The target is a DUF982 domain-containing protein from the Sinorhizobium/Ensifer group, possibly a single domain of it: MYEIPWSKPVNINMLDGRCRTVVGPLDAMHCLQSEWPVRDGAYYGCAIRACNAALKRRKRPEDARAAFIAALREAFLTVVPMQEEGHGPRPLE

The starting binder is a nanobody: QVQLQESGGGLVQAGGSLRLSCAASGSISSNAIMGWYRQAPGKQREFVAISFLDDTSYAGSVKGRFTISRDNAKNTVYLQMNSLEPEDTAVYYCNVPDGEREYWGQGTQVTVSA

Co-folded model of the target and the binder:
């Protein structure tokens, strides 16, 4: 099974402080299955199904991206803004 | 920008039914997730139901009693609530997570009397 990269990856601040870059539905599936703090949420389940469907070409990869972002918010994970390349999340300094 | 407007709440006797509506205005993706959450006084907001394309999901406490449906042409999601119980009393919120933004309605009160 091969990755289907999104046009824009999703950058995540994980609860343990790591920055995780998720590039497509395959990567997202691994993240959801191995690194997710809450596995009983509705958006978690929706994201699992949407990523699997995208990998089987039954949904568009961008549909899976939308579901994955919803699951991030449900889990209280922070999306790092993409438009601030080269700066990182240090705006107060 | 998306604006959400809930309607259909009210007072109903236990065992009764209500149908909630949430109309989304503005520009949203045709594949947006639309859903319902509720919050009773003194409790955390809890999941009720979501609709995503042809996929639906329900909280265990409402499965079999509540039905979510969607009219994509009107950007409207519905919640049919049957066999209502006093424990269903809450403010019901429409939710649309759309990319990096998340939209919530103002809520509609549902009160179920014994």
């Amino acid at each position: 099974m091969y990755e289907i990269p999104w046009s824009k990856p999703v950058n995540i601040n994980m609860l343990d402080g790591r920055c995780r870059t998720v590039v497509g539905p395959l990567d997202a599936m691994h993240c959801l299955q191995s690194e997710w703090p809450v596995r009983d949420g509705a958006y978690y389940g929706c994201a699992i199904r949407a990523c699997n469907a995208a990998l089987k070409r039954r949904k568009r990869p961008e549909d899976a991206r939308a579901a994955f972002i919803a699951a991030l918010r449900e889990a209280f994970l922070t999306v790092v803004p993409m438009q601030e390349e080269g700066h990182g999340p240090r705006p107060l300094e | 920008q998306v604006q959400l407007q809930e309607s259909g709440g009210g007072l109903v006797q236990a065992g009764g039914s209500l149908r909630l509506s949430c109309a989304a205005s503005g520009s949203i993706s045709s594949n947006a997730i639309m859903g319902w959450y509720r919050q009773a006084p003194g409790k955390q907001r809890e999941f009720v139901a979501i609709s995503f394309l042809d996929d639906t999901s329900y909280a265990g406490s409402v499965k079999g009693r509540f039905t979510i449906s969607r009219d994509n042409a009107k950007n409207t999601v519905y919640l049919q609530m049957n066999s209502l119980e006093p424990e269903d009393t809450a403010v019901y919120y429409c939710n649309v997570p759309d990319g990096e933004r998340e939209y919530w309605g103002q809520g509609t009160q549902v009160t179920v009397s014994a």

Both chains are numbered sequentially, with no antibody scheme. The site is mostly helical. The target's Ala42, Tyr43, Cys46, Ala67 and Ala70 offer a largely nonpolar surface, accompanied by the charged Arg49, Lys59, Asp63 and Arg73. The nanobody meets it with all three CDRs and the framework residues Tyr37 and Phe47. All structures and outcomes here are computed, and none has been confirmed by experiment.

## Mutant 1: E100Y

With E100Y in CDR3, the modelled interface improves. The binder's Glu100 offered a backbone hydrogen bond to the target's Arg73. Tyrosine keeps that bond and lays its ring against the target's Val10, Ile69 and Met82, greasy neighbours that probably suit it better than a carboxylate. The binder's Glu102 also gains a salt bridge to Arg73. This becomes the running best.

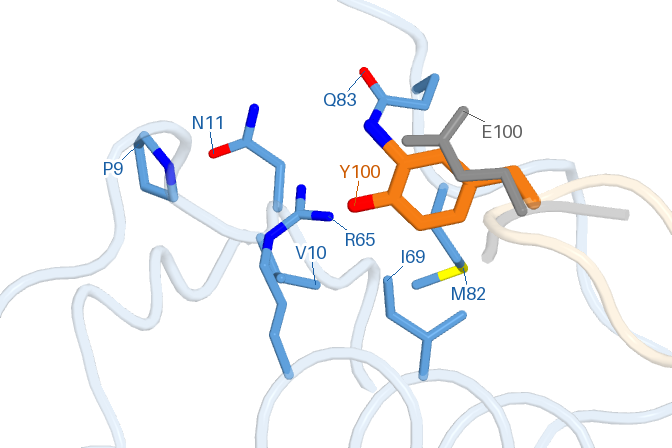
E100Y near the target's Val10, Ile69 and Met82, with the old side chain gray, the new one orange and target residues blue. In every panel, a dashed line is a polar contact in that particular model; only those that persist from model to model count as bonds in the text.

## Mutant 2: N31V and L53R

Together, N31V in CDR1 and L53R in CDR2 are predicted to be very harmful. The binder's Asn31 hydrogen-bonded to the target's Asp63, while Leu53 rested on that residue and the target's Lys59. Valine cannot make the side-chain bond, and arginine may be repelled by the lysine. No reliable complex emerges, and either change could be responsible.

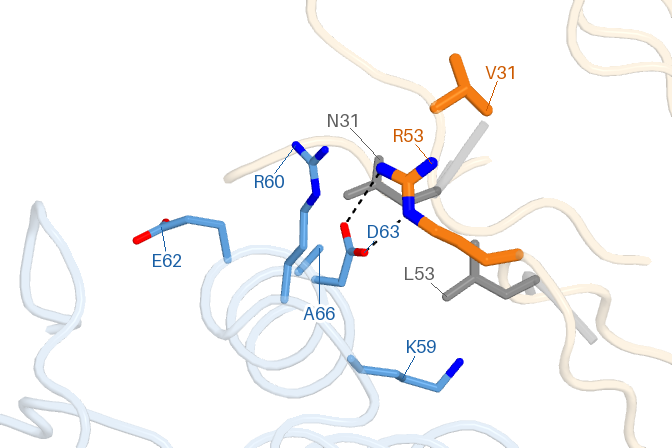
N31V and L53R near the target's Lys59, Asp63 and Ala66.

## Mutant 3: D54Q

D54Q in CDR2 is expected to give a much weaker binder. Asp54 formed a salt bridge with the target's Lys59, which neutral glutamine cannot do. That loss is a plausible cause, though the mutant's position on the target is too uncertain to tell.

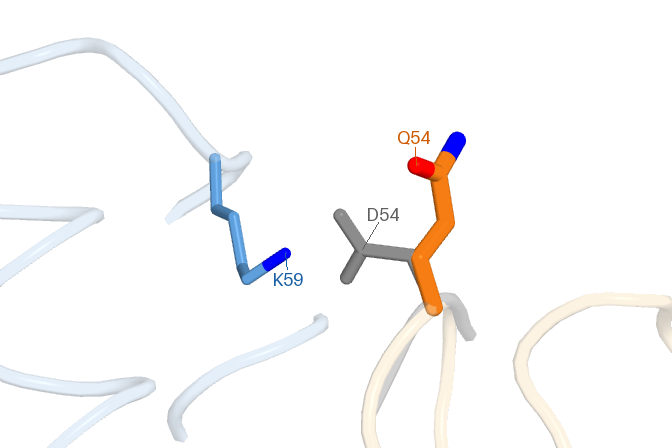
D54Q laid onto the earlier design's pose, beside the target's Lys59.

## Mutant 4: Y100D

The modelled interface deteriorates with Y100D. The backbone bond to the target's Arg73 survives, but the short, charged aspartate loses the ring's contacts with Val10, Ile69 and Met82, and the binder's Glu102 loses its salt bridge. This essentially undoes the first mutant's gains, so Tyr100 stays.

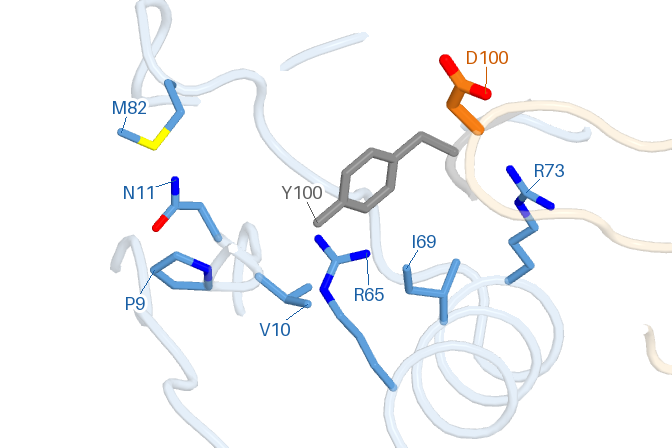
Y100D among the target's Val10, Ile69, Arg73 and Met82.

## Mutant 5: I50N and Y100F

Pairing I50N in CDR2 with Y100F is predicted to be harmless, with no real gain. Ile50 sat against the target's Ala42, Tyr43 and Cys46, which asparagine only grazes. Phe100 keeps the backbone bond and leans on the target's Ile69 and Val79, while the binder's Leu53 slips off Lys59. The tyrosine hydroxyl looks dispensable, although the two changes could offset each other. Neither is kept.

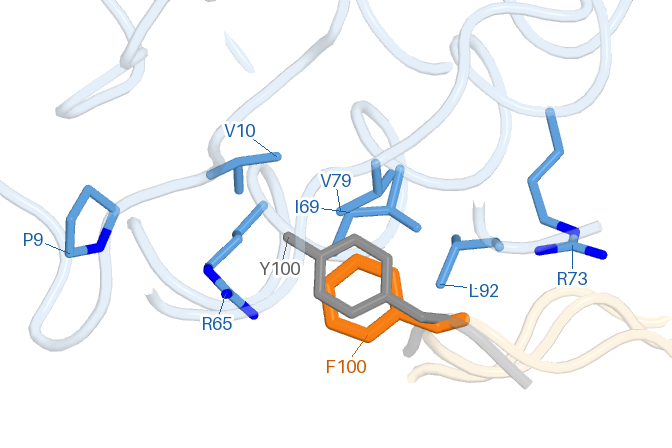
Y100F near the target's Val10, Ile69, Arg73 and Val79.

## Mutant 6: N31Y

N31Y is predicted to do serious harm. A large ring replaces the compact amide that bonded to the target's Asp63, and no convincing binding mode remains. Tyrosine can donate a hydrogen bond too, but probably reaches too far to reproduce this one.

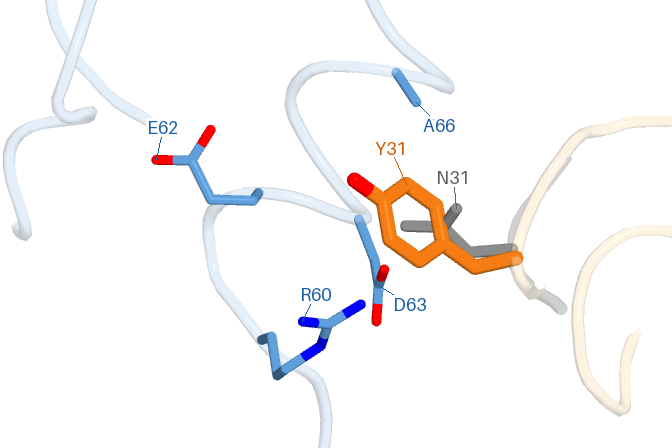
N31Y near the target's Glu62, Asp63 and Ala66.

## Mutant 7: I33D

With I33D in CDR1, the modelled interface deteriorates sharply. Ile33 nestled against the target's Tyr43 and Ala67. Burying a carboxylate there would mean stripping away its water with no positive partner in return, which may be why the mutant finds no dependable placement.

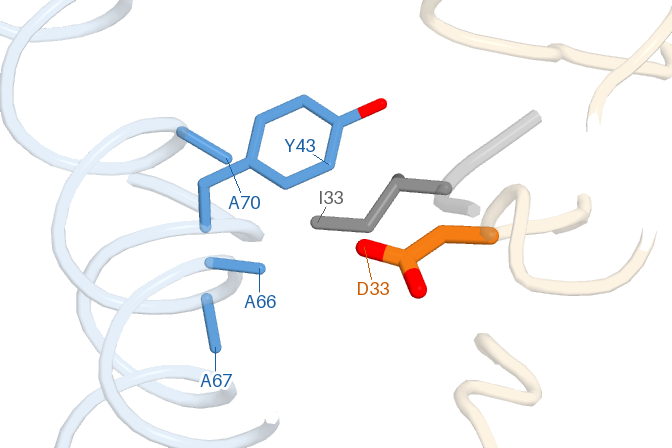
I33D facing the target's Tyr43, Ala67 and Ala70.

## Mutant 8: D55Y

A far weaker binder is expected from D55Y in CDR2. Asp55 lay against the target's Arg49 and formed a salt bridge with it. Tyrosine removes the charge and adds bulk, but the resulting complex is too uncertain to show whether either is the cause.

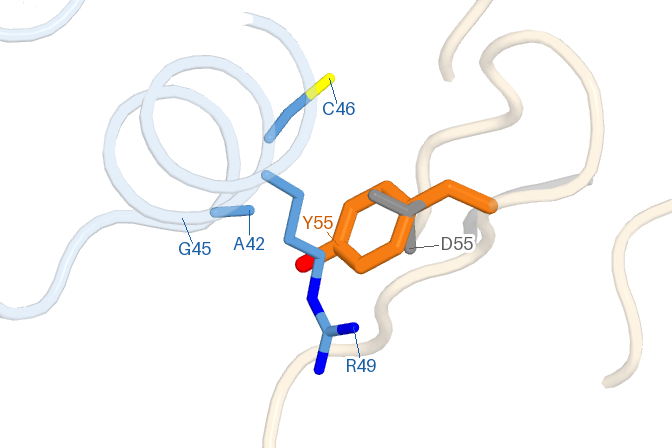
D55Y near the target's Cys46 and Arg49.

## Mutant 9: Y100D and E102Q

Y100D combined with E102Q in CDR3 is predicted to be severely harmful, and yields no trustworthy pose. It removes both the ring covering the target's Val10, Ile69 and Met82 and the charge paired with Arg73. Y100D alone cost less, suggesting that Glu102 contributes, at least when the ring is absent.

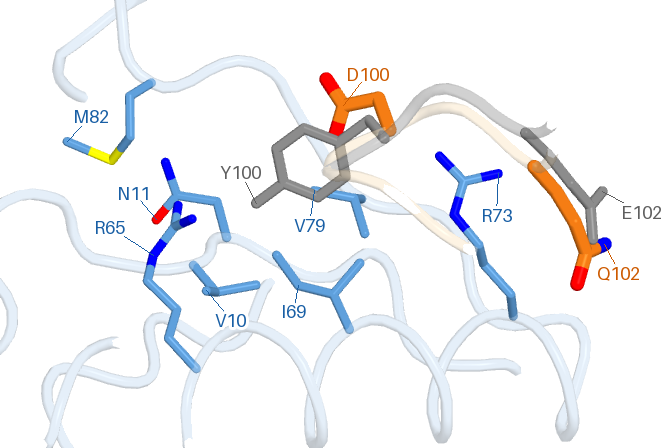
Y100D and E102Q near the target's Val10, Ile69 and Arg73.

## Mutant 10: Y100I

Y100I makes the modelled interface deteriorate badly, leaving the docking unresolved. Hydrophobicity alone seems insufficient: a short, branched side chain may not span the target's Val10, Ile69 and Met82 as a flat ring does. The contacts do not explain why it fares worse than aspartate.

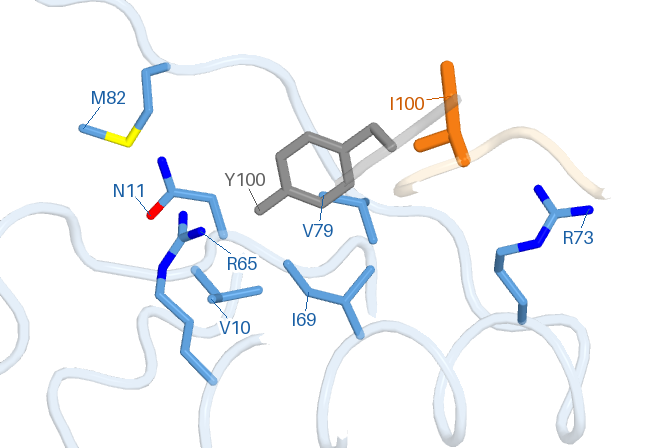
Y100I among the target's Val10, Ile69, Val79 and Met82.

## Mutant 11: S57G

S57G in CDR2 is expected to make a much weaker binder, with no settled pose. Ser57 only brushed the target's Ala42 and Arg49, so lost contacts hardly account for this. Glycine may loosen the backbone that positions the neighbouring CDR2 residues.

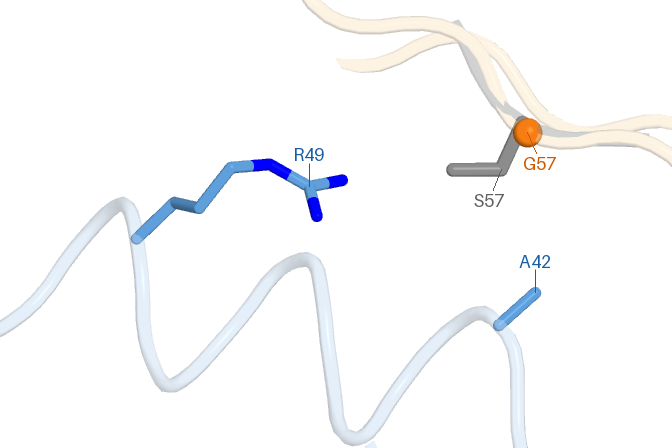
S57G laid onto the earlier design's pose, near the target's Ala42 and Arg49.

## Mutant 12: F52N and Y100L

F52N in CDR2 and Y100L are jointly predicted to be very harmful. Two binder rings disappear: Phe52, which covered the target's Cys46, Asp63 and Ala67, and Tyr100. The smaller replacements probably fill neither patch well, but no credible complex forms and their effects cannot be separated.

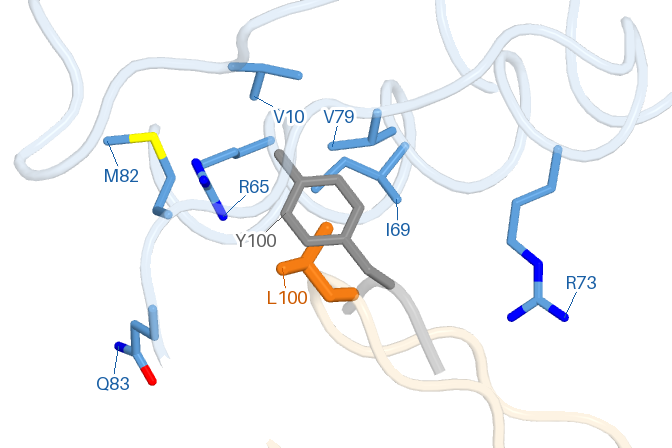
Y100L near the target's Val10, Ile69, Val79 and Met82.

## Mutant 13: S57T

S57T is predicted to be helpful. Where serine made only glancing contact, threonine hydrogen-bonds to the target's Arg49. Both carry a hydroxyl, so the extra methyl may steady the backbone or orient that group, the opposite of what glycine would do. The running best now carries Thr57 and Tyr100.

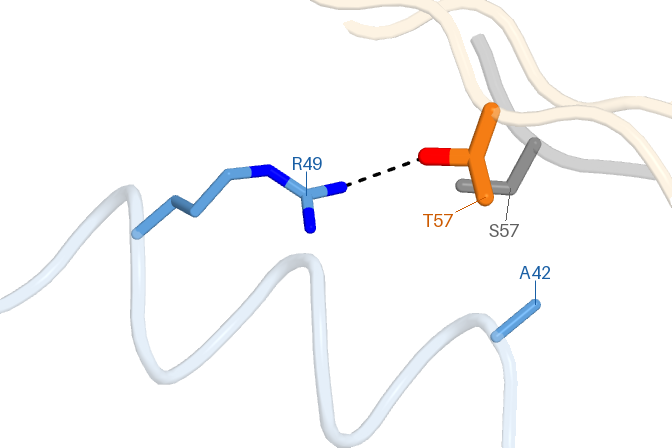
S57T beside the target's Ala42 and Arg49.

## Mutant 14: E102D

With E102D, the modelled interface deteriorates greatly. In the current running best, Glu102 scarcely reaches the target's Arg73, whereas aspartate presses against it and forms a salt bridge. The contacts therefore do not explain the result, and an added salt bridge is no guarantee of a better design. Glu102 stays.

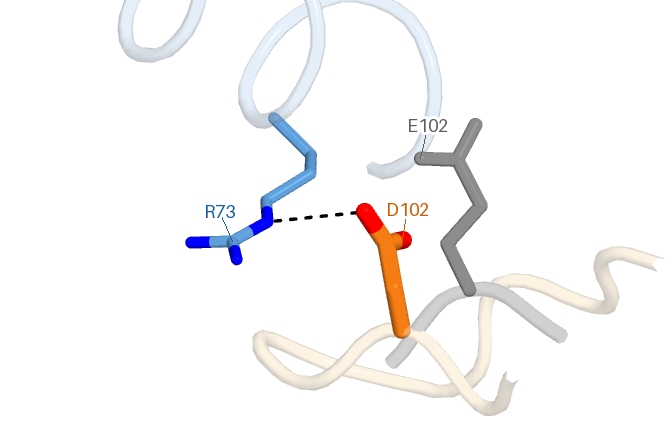
E102D next to the target's Arg73.

## Mutant 15: P97L and R101S

P97L and R101S, both in CDR3, are together expected to give a much stronger binder. Leu97 keeps proline's contacts with the target's Tyr43 and Ala70 and extends to Arg73. The binder's Arg101 only skimmed Arg73, and serine makes no consistent contact. Fuller packing and the removal of a like charge near Arg73 could each contribute.

The interface also resettles. The binder's Tyr37 takes over from Asn95 in hydrogen-bonding to Tyr43, and Thr57 gains contact with Ala42, while Ile33 leaves Ala67 and Ile50 leaves Cys46. Both changes join the running best.

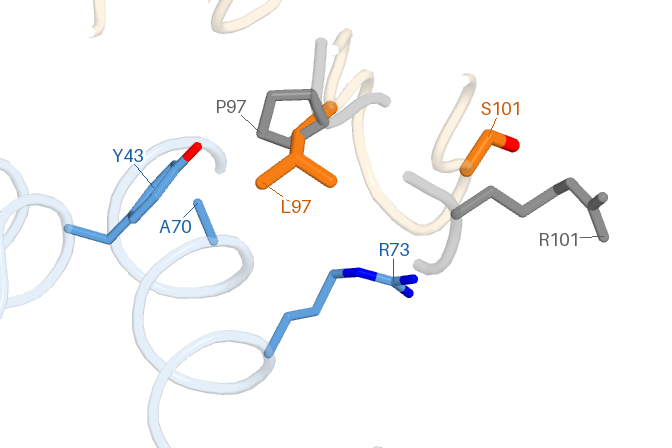
P97L and R101S near the target's Tyr43, Ala70 and Arg73.

## Mutant 16: D55W

D55W is predicted to be harmless, leaving the design about level. Tryptophan gives up the salt bridge but spreads across the target's Arg49, Ala50, Ala53 and Lys59. The binder's Thr57 loses its bond to Arg49, and Asn31 gains packing on Asp63. The broad ring may compensate for the lost polar contacts, so a charge is not indispensable here. Tyrosine fared far worse, though on an earlier background. Asp55 is retained.

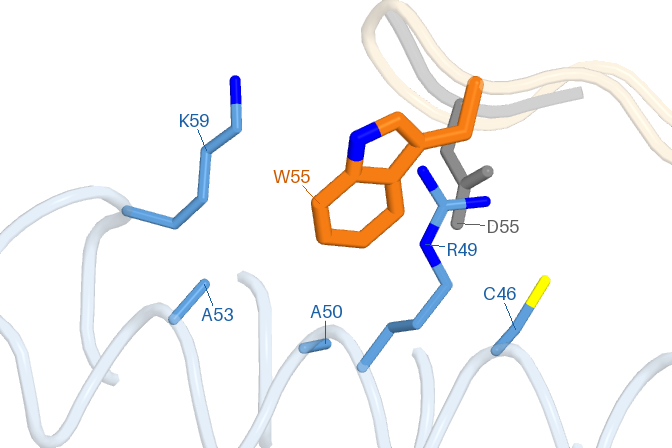
D55W near the target's Arg49, Ala50, Ala53 and Lys59.

## What the target wants

The overall best is mutant 15, carrying S57T, P97L, E100Y and R101S. It has a confidently modelled interface and is expected to be a far stronger binder than the start: QVQLQESGGGLVQAGGSLRLSCAASGSISSNAIMGWYRQAPGKQREFVAISFLDDTTYAGSVKGRFTISRDNAKNTVYLQMNSLEPEDTAVYYCNVLDGYSEYWGQGTQVTVSA

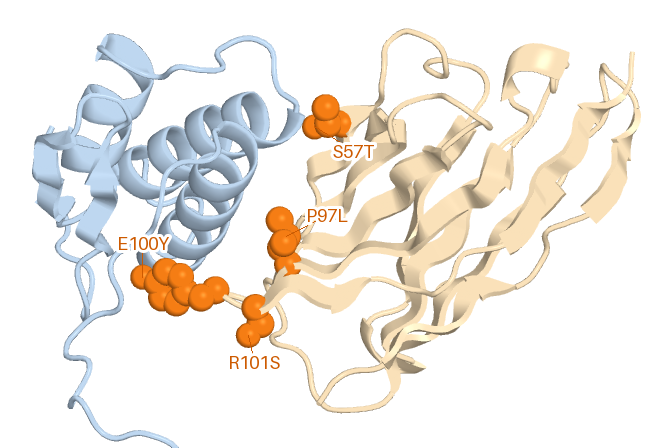
The whole final complex, with the target pale blue, the binder pale orange and side chains that differ from the start as orange spheres.

The predictions favor nonpolar cover for the target's helical face. The binder's Ile33, Phe47, Ile50, Phe52 and Leu97 supply it around Ala42, Tyr43, Cys46, Ala67 and Ala70, with position 50 apparently forgiving. Binder position 100 prefers an aromatic ring, which finally rests on the target's Ile69 and Val79 and hydrogen-bonds to Arg65. Leu97 and Ser101 are supported only as a pair.

Around that core, they favor well-fitted polar partners: the binder's Asn31 for the target's Asp63, Tyr37 for Tyr43, Thr57 and Asp55 for Arg49, and Glu102 for Arg73. Tryptophan is tolerated at 55. Asp54 is worth keeping, although its salt bridge is absent from the final model. On the binder, the predictions argue against aspartate at 33, 100 or 102, isoleucine at 100, tyrosine at 31 or 55, glutamine at 54 and glycine at 57.